Side-chain swaps in a nanobody against TnpV

A lone phenylalanine stands out among the glutamates and aliphatic side chains of a mostly helical site on the target, the transposon-encoded protein TnpV from Oscillospiraceae.

Target sequence: MSRYKSEQTAYNSLKKKYVPLWSLDTNTVTVTHFNSDTLAVESKTYSTDFIRYHLHFSDSHCSDRLRRLVNEGKIMKYLDDMELKVSEAITRQVELWKQNDSCYQKAVLSGDAEKLLGLENCFISMAREIIFECMVYI

Starting nanobody (VHH) sequence: QLQLVESGGGLVQAGGSMRLSCAASRNIALMIMGWHRQAPGKQRELVAKIRAVVPYYADSVKGRFTISRDNTKNTVYLQMNSLKVEDTAVYYCAANDTLFKKNYWGQGTQVTVSS

Predicted structure:
Amino acid sequence: MSRYKSEQTAYNSLKKKYVPLWSLDTNTVTVTHFNSDTLAVESKTYSTDFIRYHLHFSDSHCSDRLRRLVNEGKIMKYLDDMELKVSEAITRQVELWKQNDSCYQKAVLSGDAEKLLGLENCFISMAREIIFECMVYI
Amino acid sequence: QLQLVESGGGLVQAGGSMRLSCAASRNIALMIMGWHRQAPGKQRELVAKIRAVVPYYADSVKGRFTISRDNTKNTVYLQMNSLKVEDTAVYYCAANDTLFKKNYWGQGTQVTVSS
Repeated sequence: MSRYKSEQTAYNSLKKKYVPLWSLDTNTVTVTHFNSDTLAVESKTYSTDFIRYHLHFSDSHCSDRLRRLVNEGKIMKYLDDMELKVSEAITRQVELWKQNDSCYQKAVLSGDAEKLLGLENCFISMAREIIFECMVYI
Repeated sequence: QLQLVESGGGLVQAGGSMRLSCAASRNIALMIMGWHRQAPGKQRELVAKIRAVVPYYADSVKGRFTISRDNTKNTVYLQMNSLKVEDTAVYYCAANDTLFKKNYWGQGTQVTVSS
């Protein structure tokens, strides 16, 4: 687990020292930004499990990419975009299976709530498996 | 991030009807969507929730309220019939995102039922 700090710094008059504009802590899954105009330190911690998985994979296999994203101040947008893209891919895949699965359609027509929810959970698990290989472990 | 915006609240006489809407900023198809309410001086309580096409209702509103969703519009509705003065509260839209394991809340809409 590593910490990444941007090479760019700015003076923080409240702390009386120069601090990085951007940093990433892959252990706490936290991105920190120093806004030199307001002197605010803004942090976002990602609680989404696949963001943690992606950062662990990237730290081990693609650390130069993480370093570049932090240096260029693009790491937060990168992770925010990934969060949305992966979520939408999983949702789309599950909805396609719901549209095409005869067992699911029968459960809808019969009002079998237990079967409906069980099938949805199965589809979510299967979609996560497929989508993670394509979009998270890269 | 998910934004939820409620609309449709207001003043209504007892025995009347009202429909609340909750517009979501992104796809809600896999979310558990719901409505909670908080009357003055009371704790927020669940009114109704829906996962896929399966609804659940609190006993106090069963038979009078109907939750529904339109996933193509990313919108959840609460149809409230046979309103009582005790239904007066701020109504909050809620989403439980099963993929992110997160809960989201709207800012609330006031419903006031007068006698």

All structures here are predicted, and every change in binding is a computational judgement of those structures, not a measurement. Numbering runs sequentially along each chain and follows no antibody scheme. Each design is built on and compared with the incumbent, the best so far, which at first is the starting nanobody.

1. Q: What does T98L+L99G+F100N do in CDR3? A: It brings a large predicted loss and is dropped. In the incumbent, Leu99 rests on the target's Ser87 and Ile90, and Phe100 on its Thr48, Phe50, Glu83 and Ser87, while Thr98 has no steady partner. The variant cannot be placed reliably. Removing two large hydrophobic side chains probably empties this patch, though no swap is isolated.

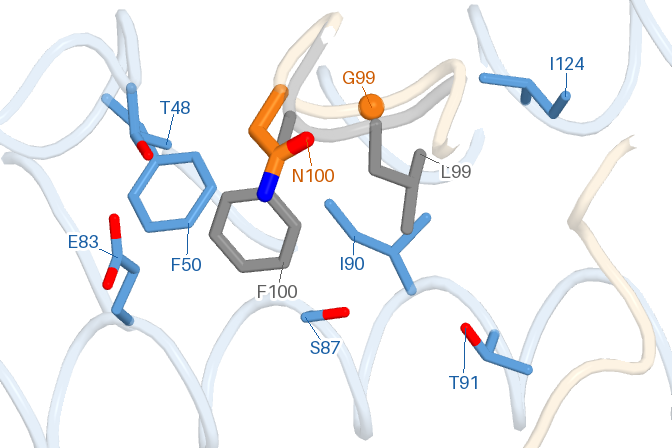
F100N and L99G laid onto the incumbent's pose, with old side chains gray, new ones orange, and target residues including Phe50, Ser87 and Ile90 blue. Dashes in these pictures mark polar contacts in a single prediction; the text follows the consensus of the predictions, so the two can differ.

2. Q: Does K102R, which keeps a positive charge in CDR3, matter? A: The modelled interaction gets stronger, and this design becomes the incumbent. Lys102 only grazes the target's Ser47 and Glu83, whereas Arg102 forms a salt bridge with Glu83. Arginine's longer reach and broad guanidinium group likely make that carboxylate easier to engage.

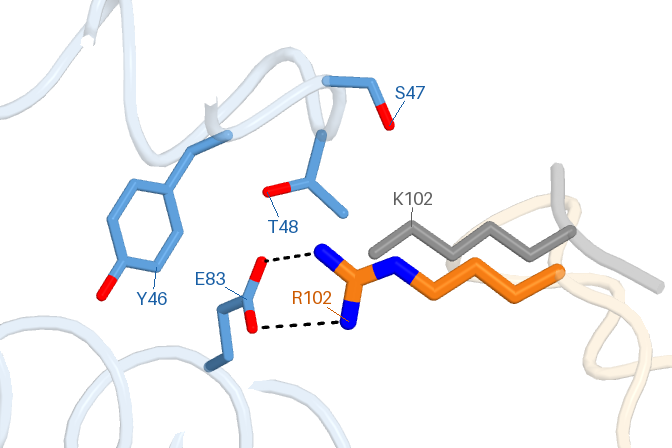
K102R beside target Ser47, Thr48 and Glu83.

3. Q: How does N27S+A52V+F100I, with a swap in each CDR, fare? A: It is predicted to be roughly neutral, so the incumbent stays. Asn27 lies against the target's Thr91, which the shorter serine hardly reaches. Val52 leans on target Glu120, where alanine only brushes Lys98, Tyr104 and Glu120. Position 100 keeps target Phe50 but trades Thr48 and Ser87 for Glu83. Gains and losses may be cancelling.

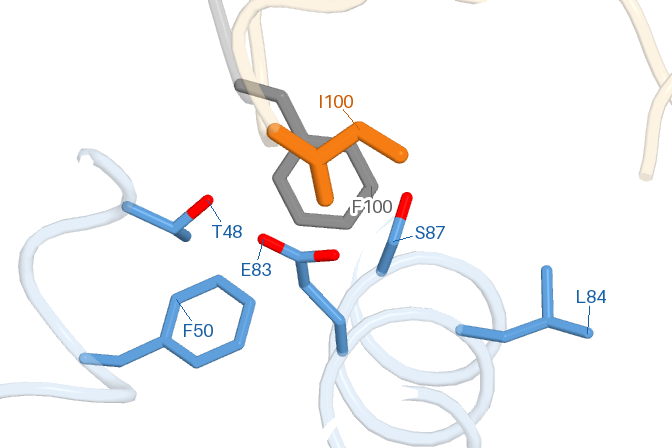
F100I with target Thr48, Phe50, Glu83 and Ser87.

4. Q: What follows from R51E, a charge reversal in CDR2? A: The modelled interaction gets much weaker, and Arg51 is kept. That arginine lies against the target's Leu117, forms a salt bridge with Glu120 and hydrogen-bonds to Asn121. The variant has no dependable pose, but a carboxylate facing Glu120 would presumably turn attraction into repulsion.

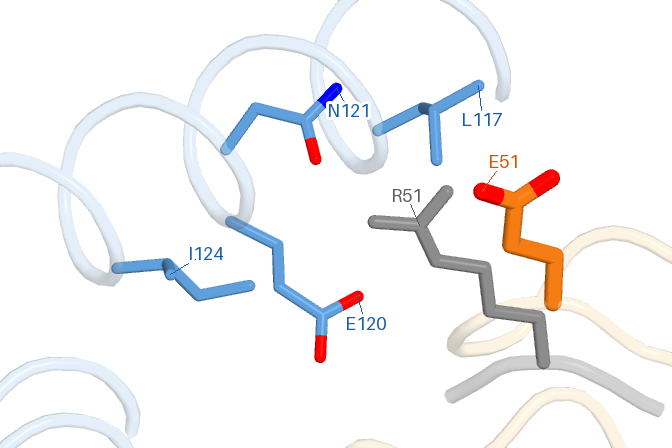
R51E near target Leu117, Glu120 and Asn121.

5. Q: And R51L, which puts an uncharged side chain there? A: This is predicted to be strongly deleterious and is set aside, with no clear binding mode. Leucine could in principle pack against the target's Leu117, but offers no polar group to Glu120 or Asn121. Avoiding repulsion is apparently not enough.

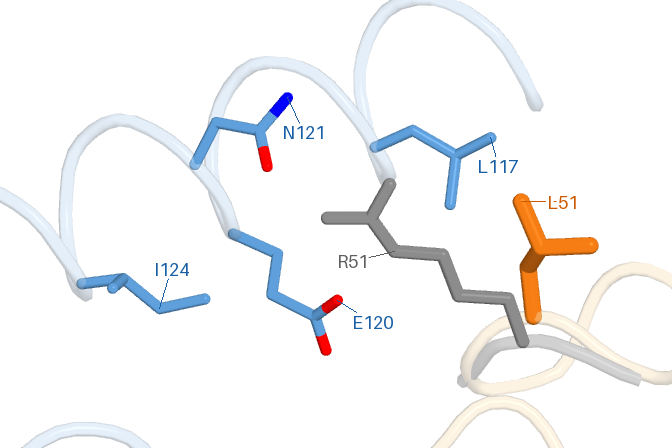
R51L overlaid on the incumbent's pose, by target Leu117, Glu120 and Asn121.

6. Q: What is the effect of V53T in CDR2? A: It is expected to hurt badly, so valine stays. Val53 only skims the target's Leu116, and threonine is nearly the same shape, with a hydroxyl replacing a methyl. Even so, the variant's placement becomes uncertain. The contacts do not explain a loss this large.

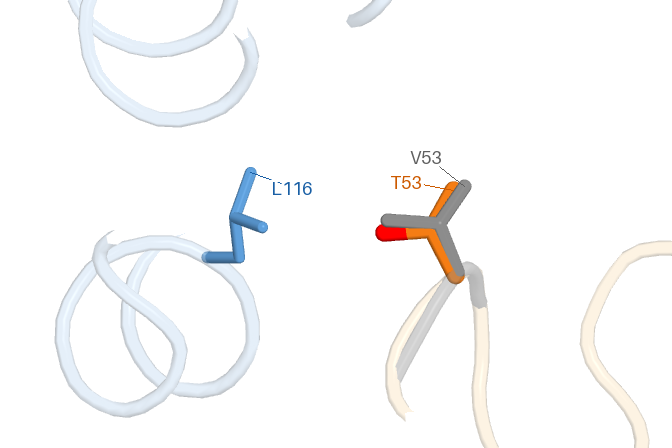
V53T laid onto the incumbent's pose next to target Leu116.

7. Q: How does R102Y, an aromatic swap in CDR3, compare? A: It gives a large predicted loss and is not kept. Tyrosine is neutral and cannot reproduce the salt bridge from Arg102 to the target's Glu83. That is the likely cost, although no trustworthy pose shows where the ring goes.

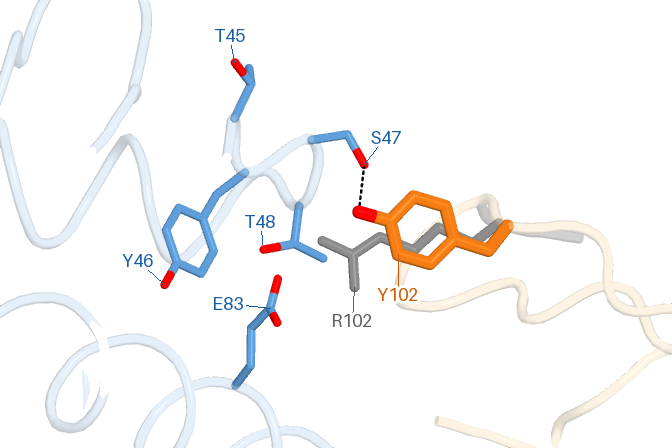
R102Y with target Tyr46, Ser47, Thr48 and Glu83.

8. Q: What comes of R51L+A52S+T98L? A: The modelled interaction is far weaker, and the incumbent holds. Before the swaps, Ala52 makes only glancing contact and Thr98 nothing lasting; afterwards the whole pose is in doubt. Losing the arginine's links to target Glu120 and Asn121 could suffice, as in design 5, so the other swaps show only that they do not rescue it.

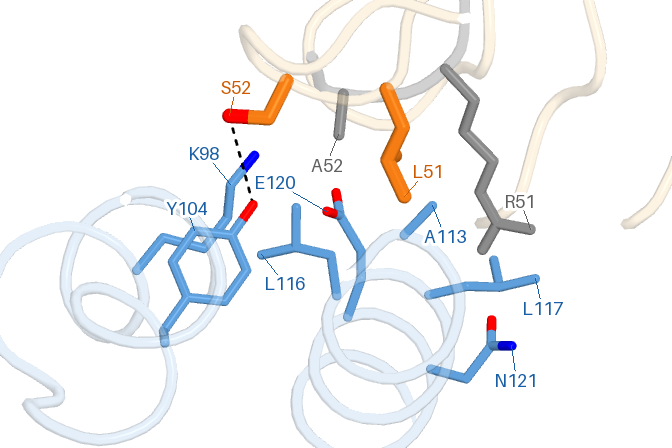
R51L and A52S among target Lys98, Tyr104, Leu117 and Glu120.

9. Q: Where does L30Q+R51K+L99N rank? A: It is predicted to be highly deleterious and is discarded. Leu30 in CDR1 nestles among the target's Thr91, Val94, Glu120 and Ile124, and Leu99 covers its Ile90. Polar amides probably suit these largely nonpolar contacts poorly, and lysine keeps the charge of Arg51 without its hydrogen-bonding geometry. With the swaps combined and no reliable pose, the blame cannot be divided.

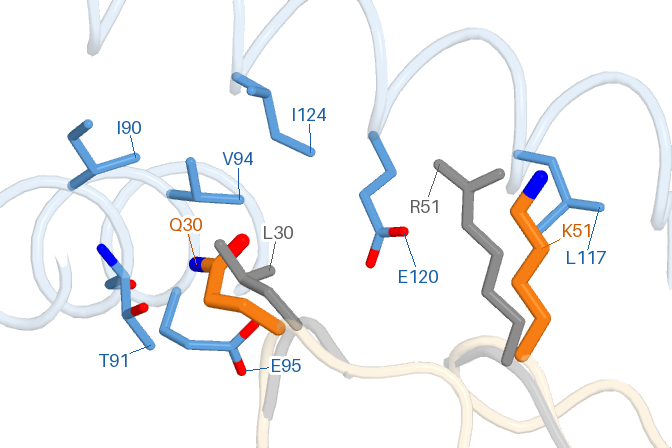
L30Q and R51K superposed on the incumbent's pose, with target Thr91, Val94, Glu120 and Ile124.

10. Q: What happens when CDR1 takes R26W+N27L+L30S? A: A large predicted loss follows, leaving the incumbent in place. Arg26 and Asn27 lie along a target helix, on Leu84 and Thr91 respectively, and the variant finds no convincing fit. Serine may leave the space around Leu30 unfilled, or the new side chains at 26 and 27 may fit the helix badly.

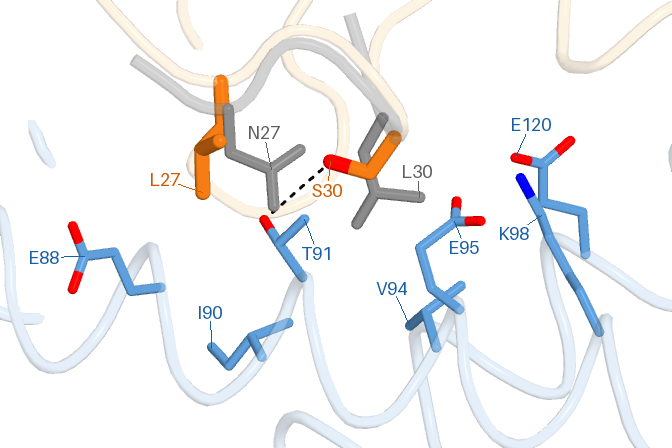
L30S and N27L by target Glu88, Thr91, Val94 and Glu120.

11. Q: What about R51L+N96W+R102K? A: The combination is expected to hurt greatly and is not carried forward. It removes the arginines that pair with the target's Glu120 and Glu83, and each of those swaps is unfavorable by the comparisons in designs 5 and 2. Asn96 in CDR3 has no regular target contact, and the unresolved pose leaves the tryptophan's role unknown.

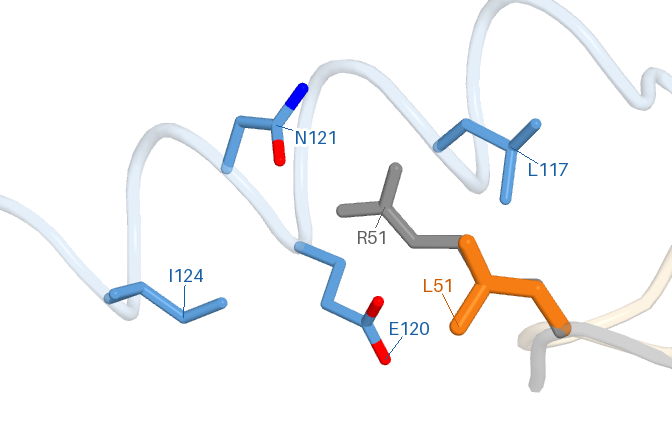
R51L placed on the incumbent's pose beside target Leu117, Glu120 and Asn121.

12. Q: How does the interface respond to A29S+L30T+R51K? A: The modelled interaction gets much weaker, and nothing is kept. In the incumbent, Ala29 touches the target's Glu95, while Leu30 and Arg51 both meet its Glu120. The variant cannot be positioned with confidence. As in design 9, a more polar residue 30 accompanies Lys51, so either may be responsible, and Ser29 may contribute.

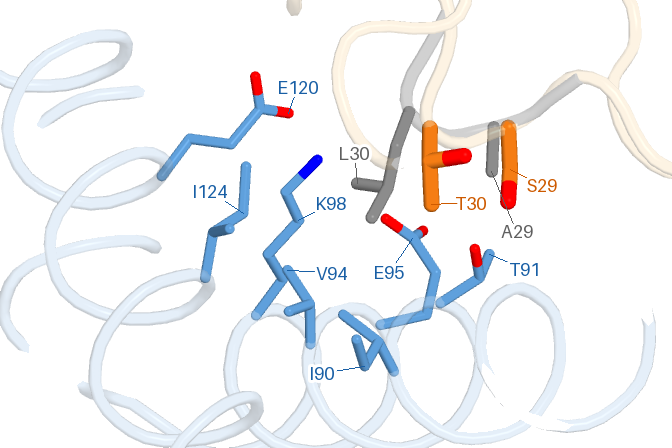
L30T and A29S overlaid on the incumbent's pose, with target Thr91, Val94 and Glu95.

13. Q: What does F100I do alone? A: It yields a large predicted gain and makes the new incumbent. Phe100 sits against the target's Thr48, Phe50 and Ser87, whereas Ile100 packs against Thr48 and Glu83 and adds a backbone hydrogen bond to Thr48. A smaller hydrophobic side chain may let the main chain approach this target loop. Design 3 has the same swap without that bond, which suggests that N27S, A52V or both offset the benefit there.

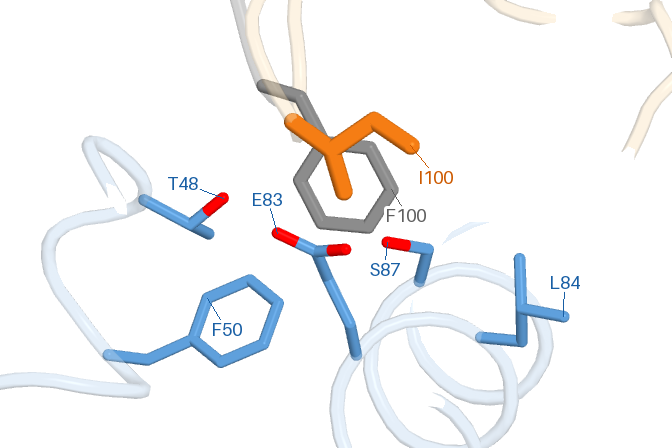
F100I against target Thr48, Phe50 and Glu83.

14. Q: With Ile100 in place, how does R51S fare? A: It is predicted to be strongly deleterious, so arginine remains. Serine can form hydrogen bonds, but it is uncharged and probably too short to cover the target's Leu117 or reach Glu120 and Asn121. No credible pose emerges.

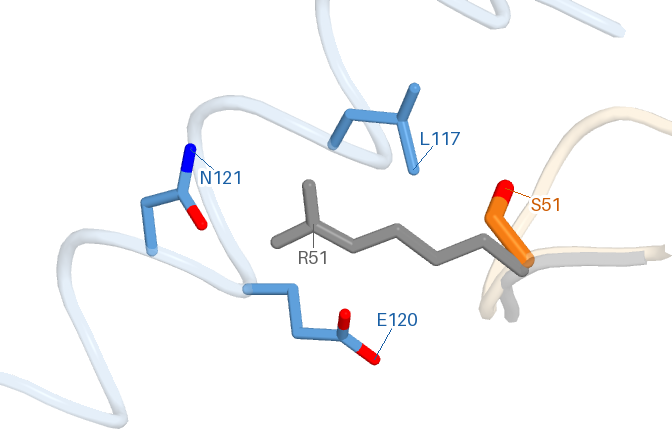
R51S laid onto the incumbent's pose near target Leu117, Glu120 and Asn121.

15. Q: What does R102Y do on this incumbent? A: The predicted loss is again large, and the swap is rejected. Arg102 bridges to the target's Glu83 while lying near its like-charged Lys44, and Tyr102 scarcely meets either. The salt bridge seems to be worth more than any relief from that repulsion.

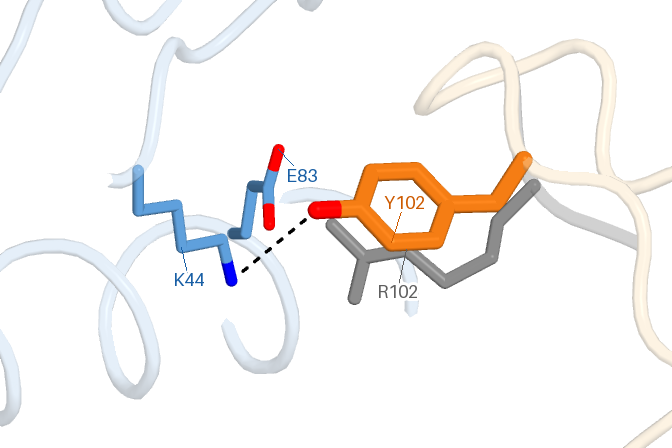
R102Y with target Lys44 and Glu83.

16. Q: How does R51L behave alongside Ile100? A: Once more it is expected to hurt severely, and the incumbent stands. The arginine's contacts with target Leu117, Glu120 and Asn121 give way to an ill-defined pose. The improved CDR3 apparently cannot make up for this loss in CDR2.

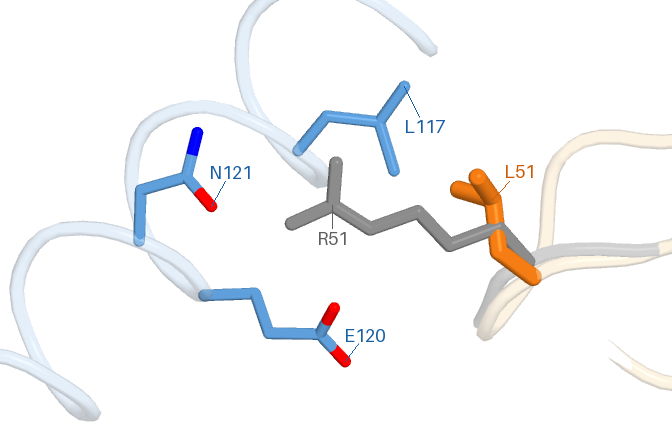
R51L superposed on the incumbent's pose, facing target Leu117, Glu120 and Asn121.

17. Q: What results from T98N+I100L+N103D in CDR3? A: It is predicted to be beneficial and takes over as the incumbent. Leu100 lacks isoleucine's backbone hydrogen bond, but keeps the packing with target Thr48 and Glu83 and extends it to Phe50 and Ser87. Positions 98 and 103 have no steady target contact before or after. The broader packing is a plausible cause, but the accompanying swaps could act through loop shape or charge.

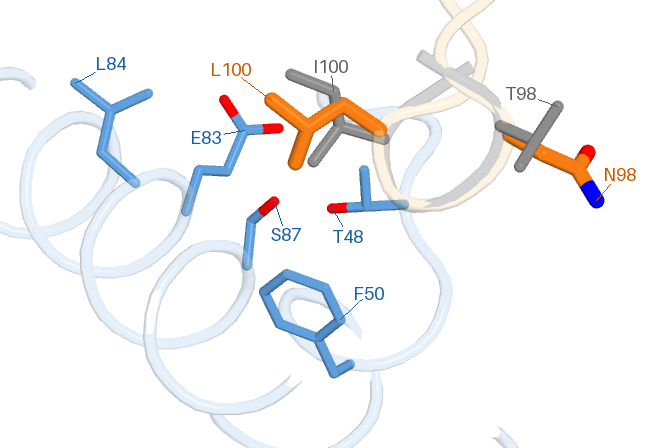
I100L and T98N with target Thr48, Phe50, Glu83 and Ser87.

18. Q: What does an aromatic ring do in R51F? A: The modelled interaction gets far weaker, and the incumbent is retained. Phe51 lies on the target's Leu116 and Leu117 but forfeits the bonds to Glu120 and Asn121. Elsewhere, binder Val53 and Val54 pick up target Val108 and Gly111 respectively, and Arg102 hydrogen-bonds to target Thr48. Meanwhile Arg26 leaves target Leu84, and Leu100 leaves target Glu83 and Ser87. The new contacts appear not to repay the lost ones.

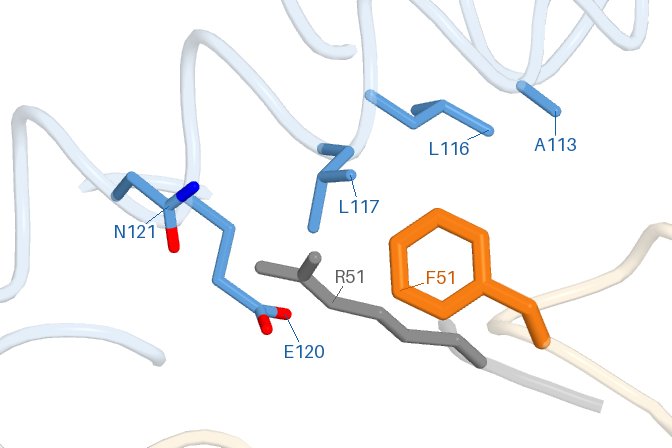
R51F among target Leu116, Leu117, Glu120 and Asn121.

The best overall is design 17, which differs from the start by T98N+F100L+K102R+N103D. It has a confidently modelled interface and a large predicted gain over the starting nanobody.

Final sequence: QLQLVESGGGLVQAGGSMRLSCAASRNIALMIMGWHRQAPGKQRELVAKIRAVVPYYADSVKGRFTISRDNTKNTVYLQMNSLKVEDTAVYYCAANDNLLKRDYWGQGTQVTVSS

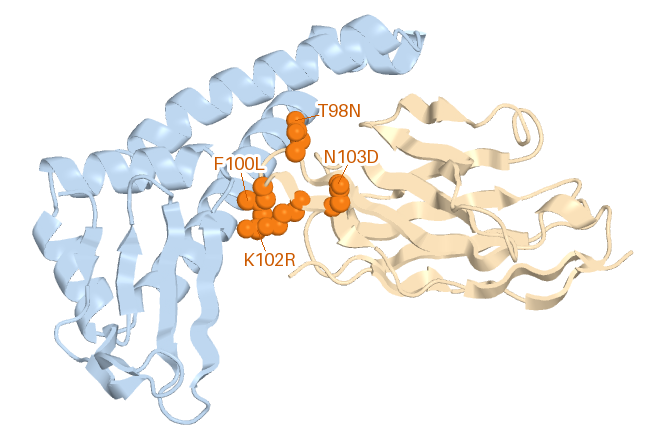
The whole final complex, with the target pale blue, the binder pale orange and the side chains that differ from the start as orange spheres.

The predictions favor a binder that meets this target's glutamates with arginines and its nonpolar patches with aliphatic side chains. Binder Arg51 pairs with target Glu120 while also engaging Asn121 and Leu117. Acidic, small polar, aliphatic and aromatic replacements all bring large predicted losses, and lysine appears only in losing combinations. At binder position 102, arginine is favored over lysine and tyrosine, probably for its salt bridge to target Glu83.

At binder position 100, facing target Thr48 and Phe50, the predictions prefer a medium-sized hydrophobic residue: isoleucine as a single swap, or leucine together with Asn98 and Asp103. They also favor keeping Leu30 against target Val94 and Ile124, and Leu99 against target Ile90, though that evidence comes only from combined swaps. The changes to avoid are removing Arg51 or Arg102, making these leucines small or polar, and putting threonine in place of Val53, however slight its contact looks.